# Side-chain replacements in a minibinder against a NadR/Ttd14 AAA domain protein

A methionine stood out from a target helix rich in alanines, offering a nonpolar surface with charged residues toward either end. The target was a NadR/Ttd14 AAA domain-containing protein from Pseudonocardiaceae, possibly a single domain of it, and the binder was a 74-residue minibinder. All structures and changes in binding were computed, not measured.

Target sequence: MKIALPSHRGTLVAVAGATSPAKTEIVDALAKHLGPATLTIGTRSHPDPESSIDALAKVDGRAAEDAITIVRMAESAAVRASNLVITARPVLDELARYRAARKIRHEYVQHHVMRRVEDTVAWEAADYDFVVWSRSPFPSPGVRAFEAALSEVLKDLCVPYHSLCPPLINETVERLVASIAR

Starting binder sequence: MSDNEKILAQIKKKIVEVKENLDLLIMLKEAARVYAKMAGDPRLKKEFQESEAELQKLIPEQERKERRRGGSSR

Backbone model:
């Protein structure tokens, strides 16, 4: 189900990437520089879907659609509640997980569910005002598979993005924040 | 039905549908929490809070089930 964001809403910053200490560091740095009114959503403690090839391979079309719906519900509420929202789990990540999972399972046929997920994410990701790709400096095999798929998602959907990877340089973060805040 | 009433119904439905998916339960709890904060209608706010509380109970239960499956040898 596609969920539209309201026309009059807060700015929505998507931090795409593997669930990892790198993403946490990047999200925390952005929130600190953007100010105490920033609402951060999409953080999680356990489990990590890209923690292993086996875990990632279990992501099917139903799980992907459920995740996209749940993530978007949170985004819709957050942009109503705050002028500035960081989502640490954008719908882009859910499509990337599903693509990676299908590749691991050797499922290459474009079927109806895959088309529906692709179309939904393309439509919903257009609402991200800024996209930051948080890159992992030392990716495990599962994270590598996920990041390869995320790279293809960003390219295929023509998503403009900024890339960050720890260790973070303060001036680089400040320049990105200045662009977001403008 | 208002948009918030539709969202509440979806949250309640998803609790059942994703009950055995710890990752999705955690995300669903966050959605309920954010909606509880932004809801203006006290009745809807209470219902979102109740859904968040239900998810707060279900998450540890599901964590225990996954530990038994993955780590149990006795």
């Amino acid at each position: 189900m596609k969920i539209a964001l309201p026309s009059h809403r807060g700015t929505l910053v998507a931090v795409a990437g593997a669930t990892s200490p790198a993403k946490t560091e990047i999200v925390d740095a952005l929130a600190k520089h953007l100010g105490p009114a920033t609402l951060t959503i999409g953080t999680r403690s356990h489990p990590d879907p890209e923690s292993s090839i086996d875990a990632l391979a279990k992501v099917d079309g139903r799980a992907a659609e459920d995740a996209i719906t749940i993530v978007r519900m949170a985004e819709s509420a957050a942009v109503r509640a705050s002028n500035l929202v960081i989502t640490a789990r954008p719908v882009l990540d859910e499509l990337a997980r599903y693509r990676a999972a299908r590749k691991i399972r050797h499922e290459y046929v474009q079927h109806h569910v895959m088309r529906r997920v692709e179309d939904t994410v393309a439509w919903e990701a257009a609402d991200y005002d800024f996209v930051v790709w948080s890159r992992s400096p030392f990716p495990s095999p599962g994270v590598r598979a996920f990041e390869a798929a995320l790279s293809e998602v960003l390219k295929d959907l023509c998503v403009p993005y900024h890339s960050l990877c720890p260790p973070l340089i303060n001036e680089t973060v400040e320049r990105l924040v200045a662009s977001i805040a403008r | 039905m208002s948009d918030n009433e539709k969202i509440l119904a979806q949250i309640k439905k998803k609790i059942v549908e994703v009950k055995e998916n710890l990752d999705l339960l955690i995300m669903l709890k966050e959605a309920a929490r954010v909606y509880a904060k932004m809801a203006g209608d006290p009745r809807l706010k209470k219902e979102f809070q109740e859904s968040e509380a239900e998810l707060q109970k279900l998450i540890p239960e599901q964590e225990r089930k996954e530990r038994r499956r993955g780590g149990s040898s006795r």

Binder helix 1 lay along target D66, T69 and M73. Helix 2 followed the same target helix from A67 to A81 and also reached target loop residues H46 and R89.

## Step 1: L22F/A31E

The L22F/A31E variant's predicted grip was far looser than the starting design's. In binder helix 2, F22 only grazed target H46, where leucine had rested. A31 had sat against target A74; glutamate reached M73 too and hydrogen-bonded to the A74 backbone. Burying a charge there was probably costly, though neither replacement was tried alone.

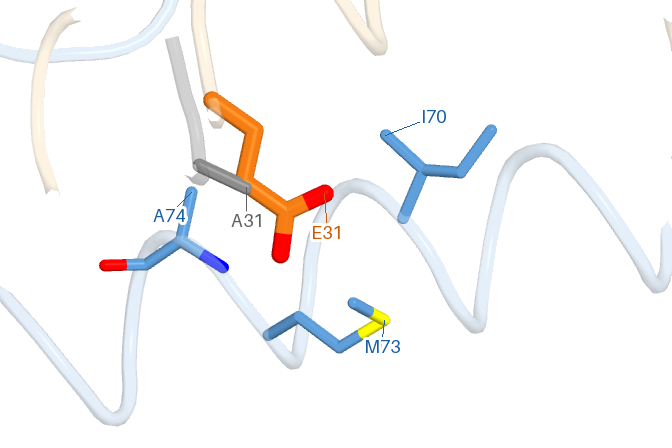
A31E beside target I70, M73 and A74, with the old side chain gray, the new one orange and target residues blue. These views use one predicted model apiece and draw its polar contacts as dashes; the text follows the consensus of the predictions, so the two can differ.

## Step 2: N4D/Q10L

If tested, N4D/Q10L should come out ahead of the starting design. In helix 1, D4 turned a glancing contact with target R80 into a salt bridge. L10 kept glutamine's contact with target M1 and added T69 and M73. Either the charge pairing or the extra nonpolar cover could have helped, and both replacements were carried forward.

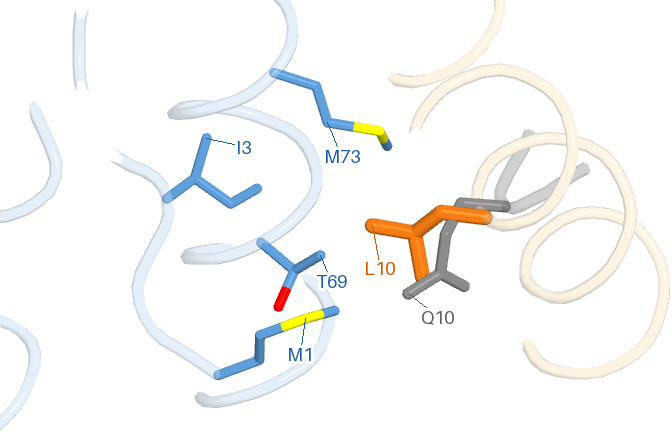
Q10L with target M1, I3, T69 and M73.

## Step 3: E30N/Y35E

The prediction marked E30N/Y35E as probably a worse binder than the best design so far. The shorter N30 lost glutamate's contact with target I41 and its hydrogen bond to the G42 backbone. E35 stayed against target A77 and paired with R80, but gave up tyrosine's packing and backbone hydrogen bond at M73. The new salt bridge apparently did not cover these losses.

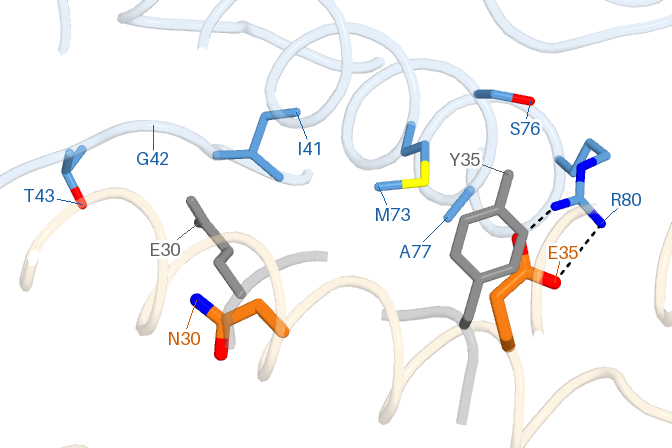
Y35E and E30N with target I41, G42, M73, A77 and R80.

## Step 4: K37L/L55I

Variant K37L/L55I showed a gain in computed affinity and was kept. Neither position 37 in helix 2 nor position 55 in helix 3 touched the target consistently, before or after, so contacts did not explain the gain.

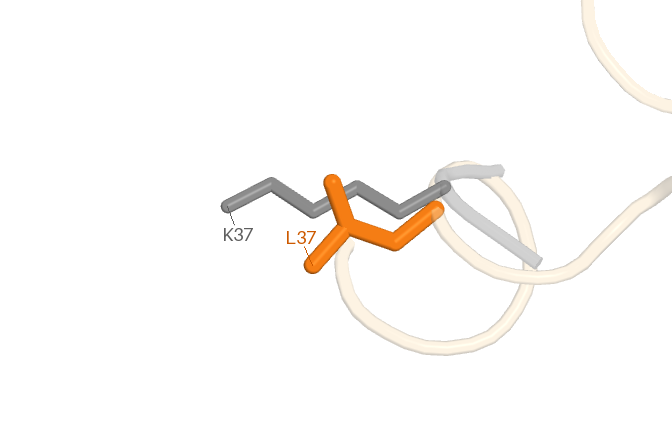
K37L, with no target residue close enough to draw.

## Step 5: Y35N

The Y35N variant's modelled grip was tighter than before, making it the best design so far. Asparagine preserved the hydrogen bond to the target's M73 backbone and the contact with A77, while the ring's packing against M73 disappeared. A compact, neutral hydrogen-bond donor seemed to suit this spot better than an aromatic one.

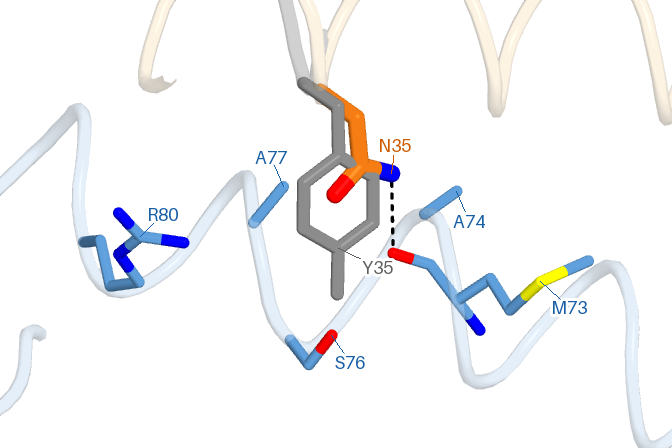
Y35N with target M73, A74 and A77.

## Step 6: D4Y/K14V

In a test, D4Y/K14V would be expected to trail the best design so far. Y4 leaned on target R80 without aspartate's salt bridge. In helix 1, V14 touched target I70, whereas lysine had paired with D66 and lain against T69. Losing these charge pairs probably hurt, even though binder D3 picked up R80.

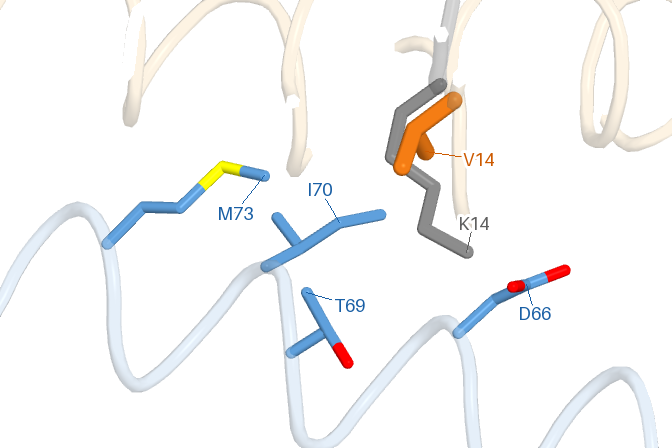
K14V with target D66, T69 and I70.

## Step 7: L22E/L28I

L22E/L28I was predicted to be a much worse binder. E22 traded leucine's nonpolar contacts with target H46 and P47 for a hydrogen bond to H46, and binder I26 lost that histidine. I28 met target I70, as leucine had. The charge by the loop or the β-branched residue in helix 2 may have unsettled the fit.

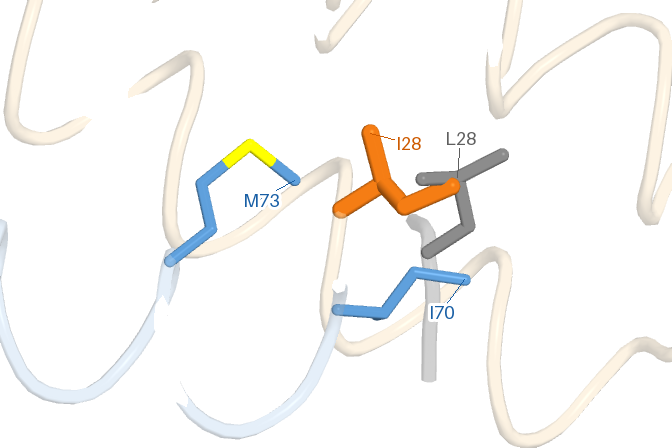
L28I with target I70 and M73.

## Step 8: I7A/M38Q

Variant I7A/M38Q showed essentially no change in predicted affinity and was not kept. A7 nearly lost isoleucine's contact with target M73. Q38 still lay against target R80 and A81 and added A77, but lacked the earlier backbone hydrogen bond to R80. Neither original side chain appeared essential.

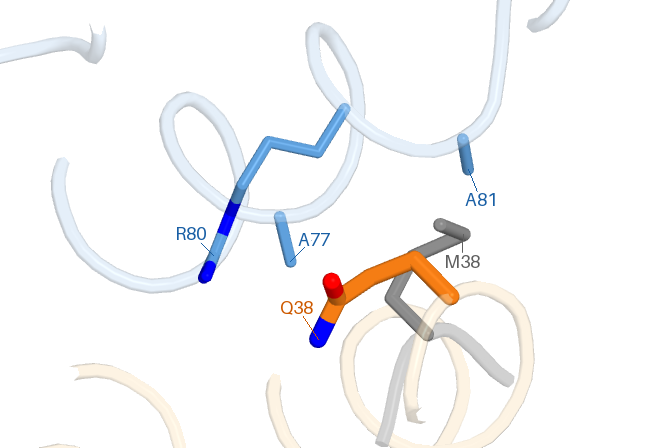
M38Q with target A77, R80 and A81.

## Step 9: L10R/M38G

The computed grip of L10R/M38G was about as tight as before, and the best design so far stood. R10 left target M1 and M73 for I3, while G38 let go of target R80 and only brushed A81. Both positions seemed tolerant, unless opposing effects cancelled.

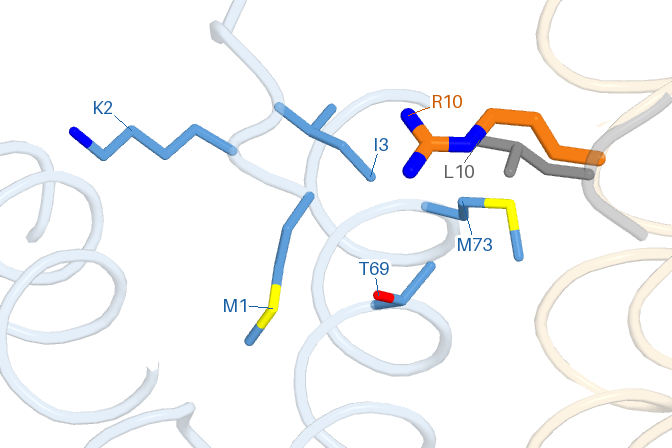
L10R with target M1, I3 and M73.

## Step 10: A31L

If tested, A31L should fall far behind the best design so far. Leucine touched target I70 and M73 in addition to alanine's partner A74, but binder L10, I11 and K14 lost target M1, M73 and T69, respectively. The larger side chain probably acted as a wedge where alanine had let the helices sit close.

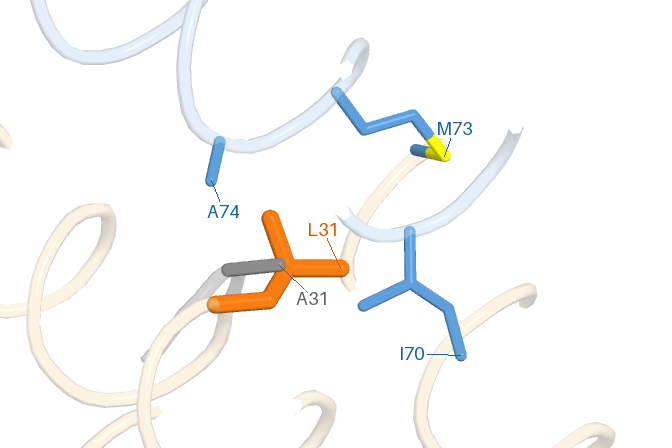
A31L with target I70, M73 and A74.

## Step 11: E17D/L28K

The prediction for E17D/L28K was a far worse binder, with no reliable placement on the target. Binder E17 had sat near the like-charged target D66, and binder L28 had covered target I70. Putting lysine against that nonpolar residue was a plausible cause, but no new contacts could be read.

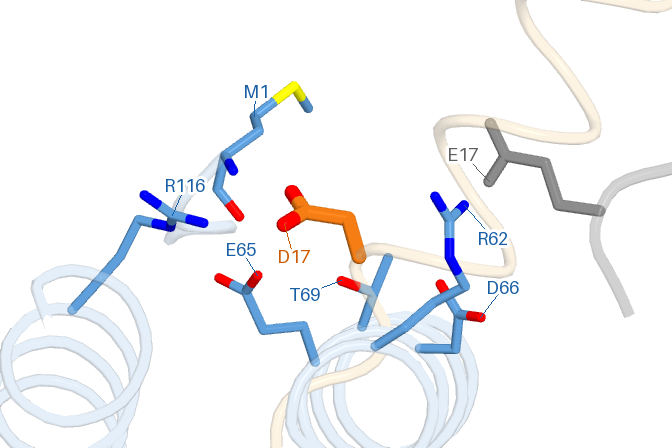
E17D, laid onto the earlier design's pose, with target R62, E65 and D66.

## Step 12: K14R

Variant K14R showed a large loss in computed affinity. Arginine kept the salt bridge to target D66 but lost lysine's contact with T69. Positive charge alone was apparently insufficient; the broad guanidinium group may have fitted poorly, although so modest a contact change did not explain the size of the loss.

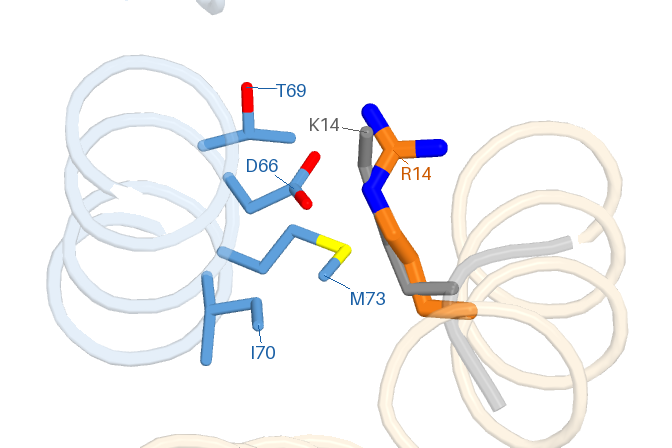
K14R with target D66, T69 and I70.

## Step 13: V18Y/E30V

The V18Y/E30V variant's predicted grip was far looser, and its bound position was uncertain. Binder V18 had rested against target D66, where tyrosine may have been too bulky. Valine at binder position 30 had no polar group to replace glutamate's hydrogen bond to the target G42 backbone. Either could have been responsible.

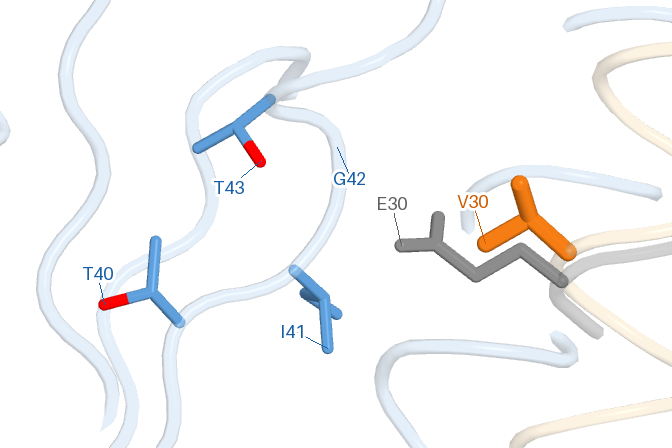
E30V with target T40, I41, G42 and T43.

## Step 14: D23N/L24I

D23N/L24I would be expected to test behind the best design so far. In helix 2, N23 exchanged aspartate's hydrogen bond to target S45 and salt bridge to R89 for hydrogen bonding to R44 and contact with P49. I24 added target A63 to A67. Loss of the charge pair was a likely contributor.

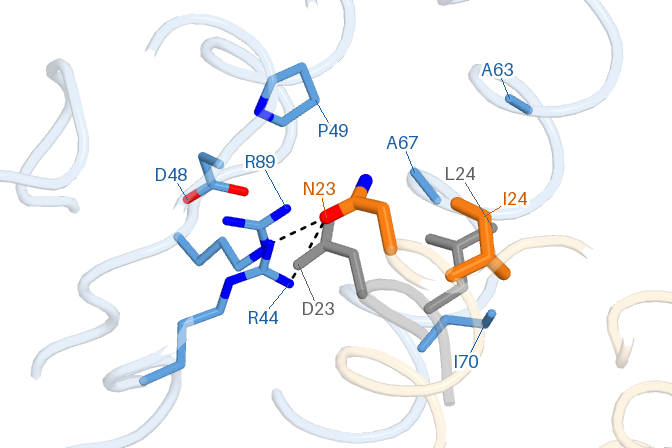
D23N and L24I with target R44, P49, A63, A67 and R89.

## Step 15: L10I/D23E

L10I/D23E was modelled as probably neutral and was not carried forward. I10 retained target M1 and M73. E23 lost the hydrogen bond to target S45 but touched R44 and P49 and kept the R89 salt bridge, suggesting that charge mattered more here than length.

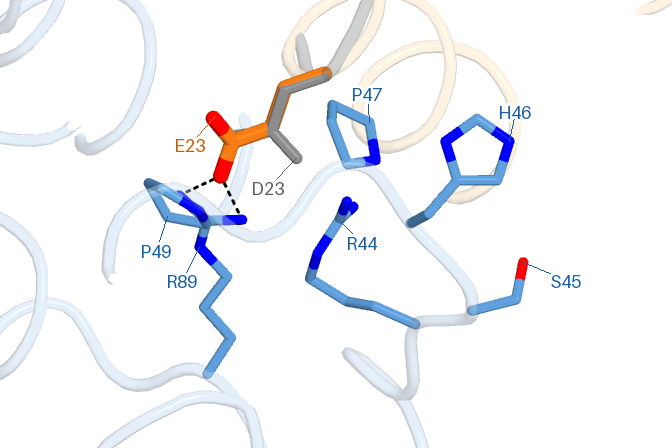
D23E with target R44, S45, P49 and R89.

## Step 16: L10F/M27W

Variant L10F/M27W suffered a large drop in predicted affinity. F10 added target T69 to leucine's contacts. W27 stayed by target R89 but swapped A67 for G42, and binder I11, K14 and V18 lost packing against the target helix. The rigid indole may not have fitted where flexible methionine had, though F10 could have contributed.

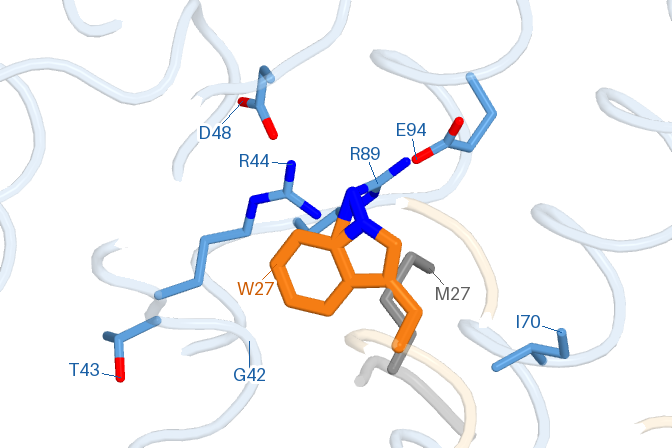
M27W with target G42, R44, I70 and R89.

## Step 17: D23P/A31R

The modelled grip of D23P/A31R was far looser, and no trustworthy complex emerged. Proline removed the acid that had paired with target R89, and arginine brought bulk and charge to the close approach at target A74. Both were plausible liabilities, given the earlier replacements at these positions.

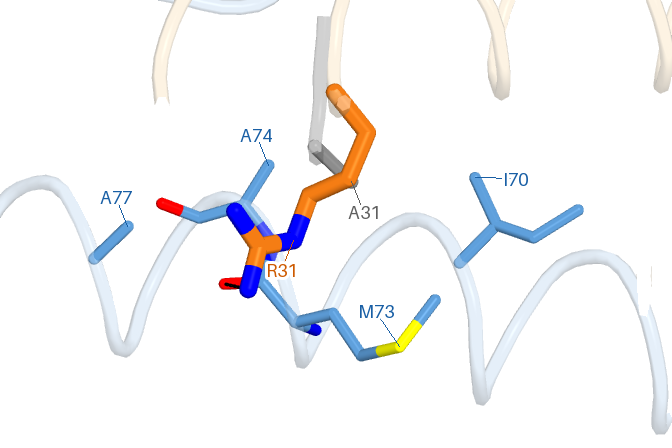
A31R with target I70, M73, A74 and A77.

## The final design

The best design overall carried N4D/Q10L/Y35N/K37L/L55I. It was predicted to bind far better than the start, with a confidently modelled interface.

Final binder sequence: MSDDEKILALIKKKIVEVKENLDLLIMLKEAARVNALMAGDPRLKKEFQESEAEIQKLIPEQERKERRRGGSSR

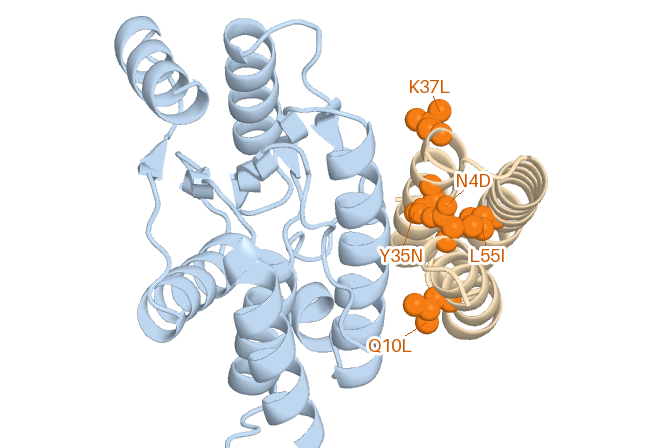
The final complex, with the target pale blue, the binder pale orange and side chains that differ from the start as orange spheres.

## What this target wants from a binder

The predictions favored a close, nonpolar fit against target A67, I70, M73 and A74. The clearest preferences, from single replacements, were for a small alanine at binder position 31, asparagine over tyrosine at 35 facing the target M73 backbone, and lysine over arginine at 14 facing target D66.

Paired replacements suggested acids at binder positions 4 and 23, opposite target R80 and R89, and a glutamate at 30 long enough to reach target G42. They also supported keeping the moderately sized hydrophobic binder residues V18, L22, M27 and L28. Binder positions 7, 10 and 38 appeared more forgiving.

The predictions argued against added bulk at binder position 31 and, less certainly, against large rings at 18 or 27 and charges at 22 or 28. Extra contacts at one residue were a poor guide when the rest of the binder lost its close fit along the target helix.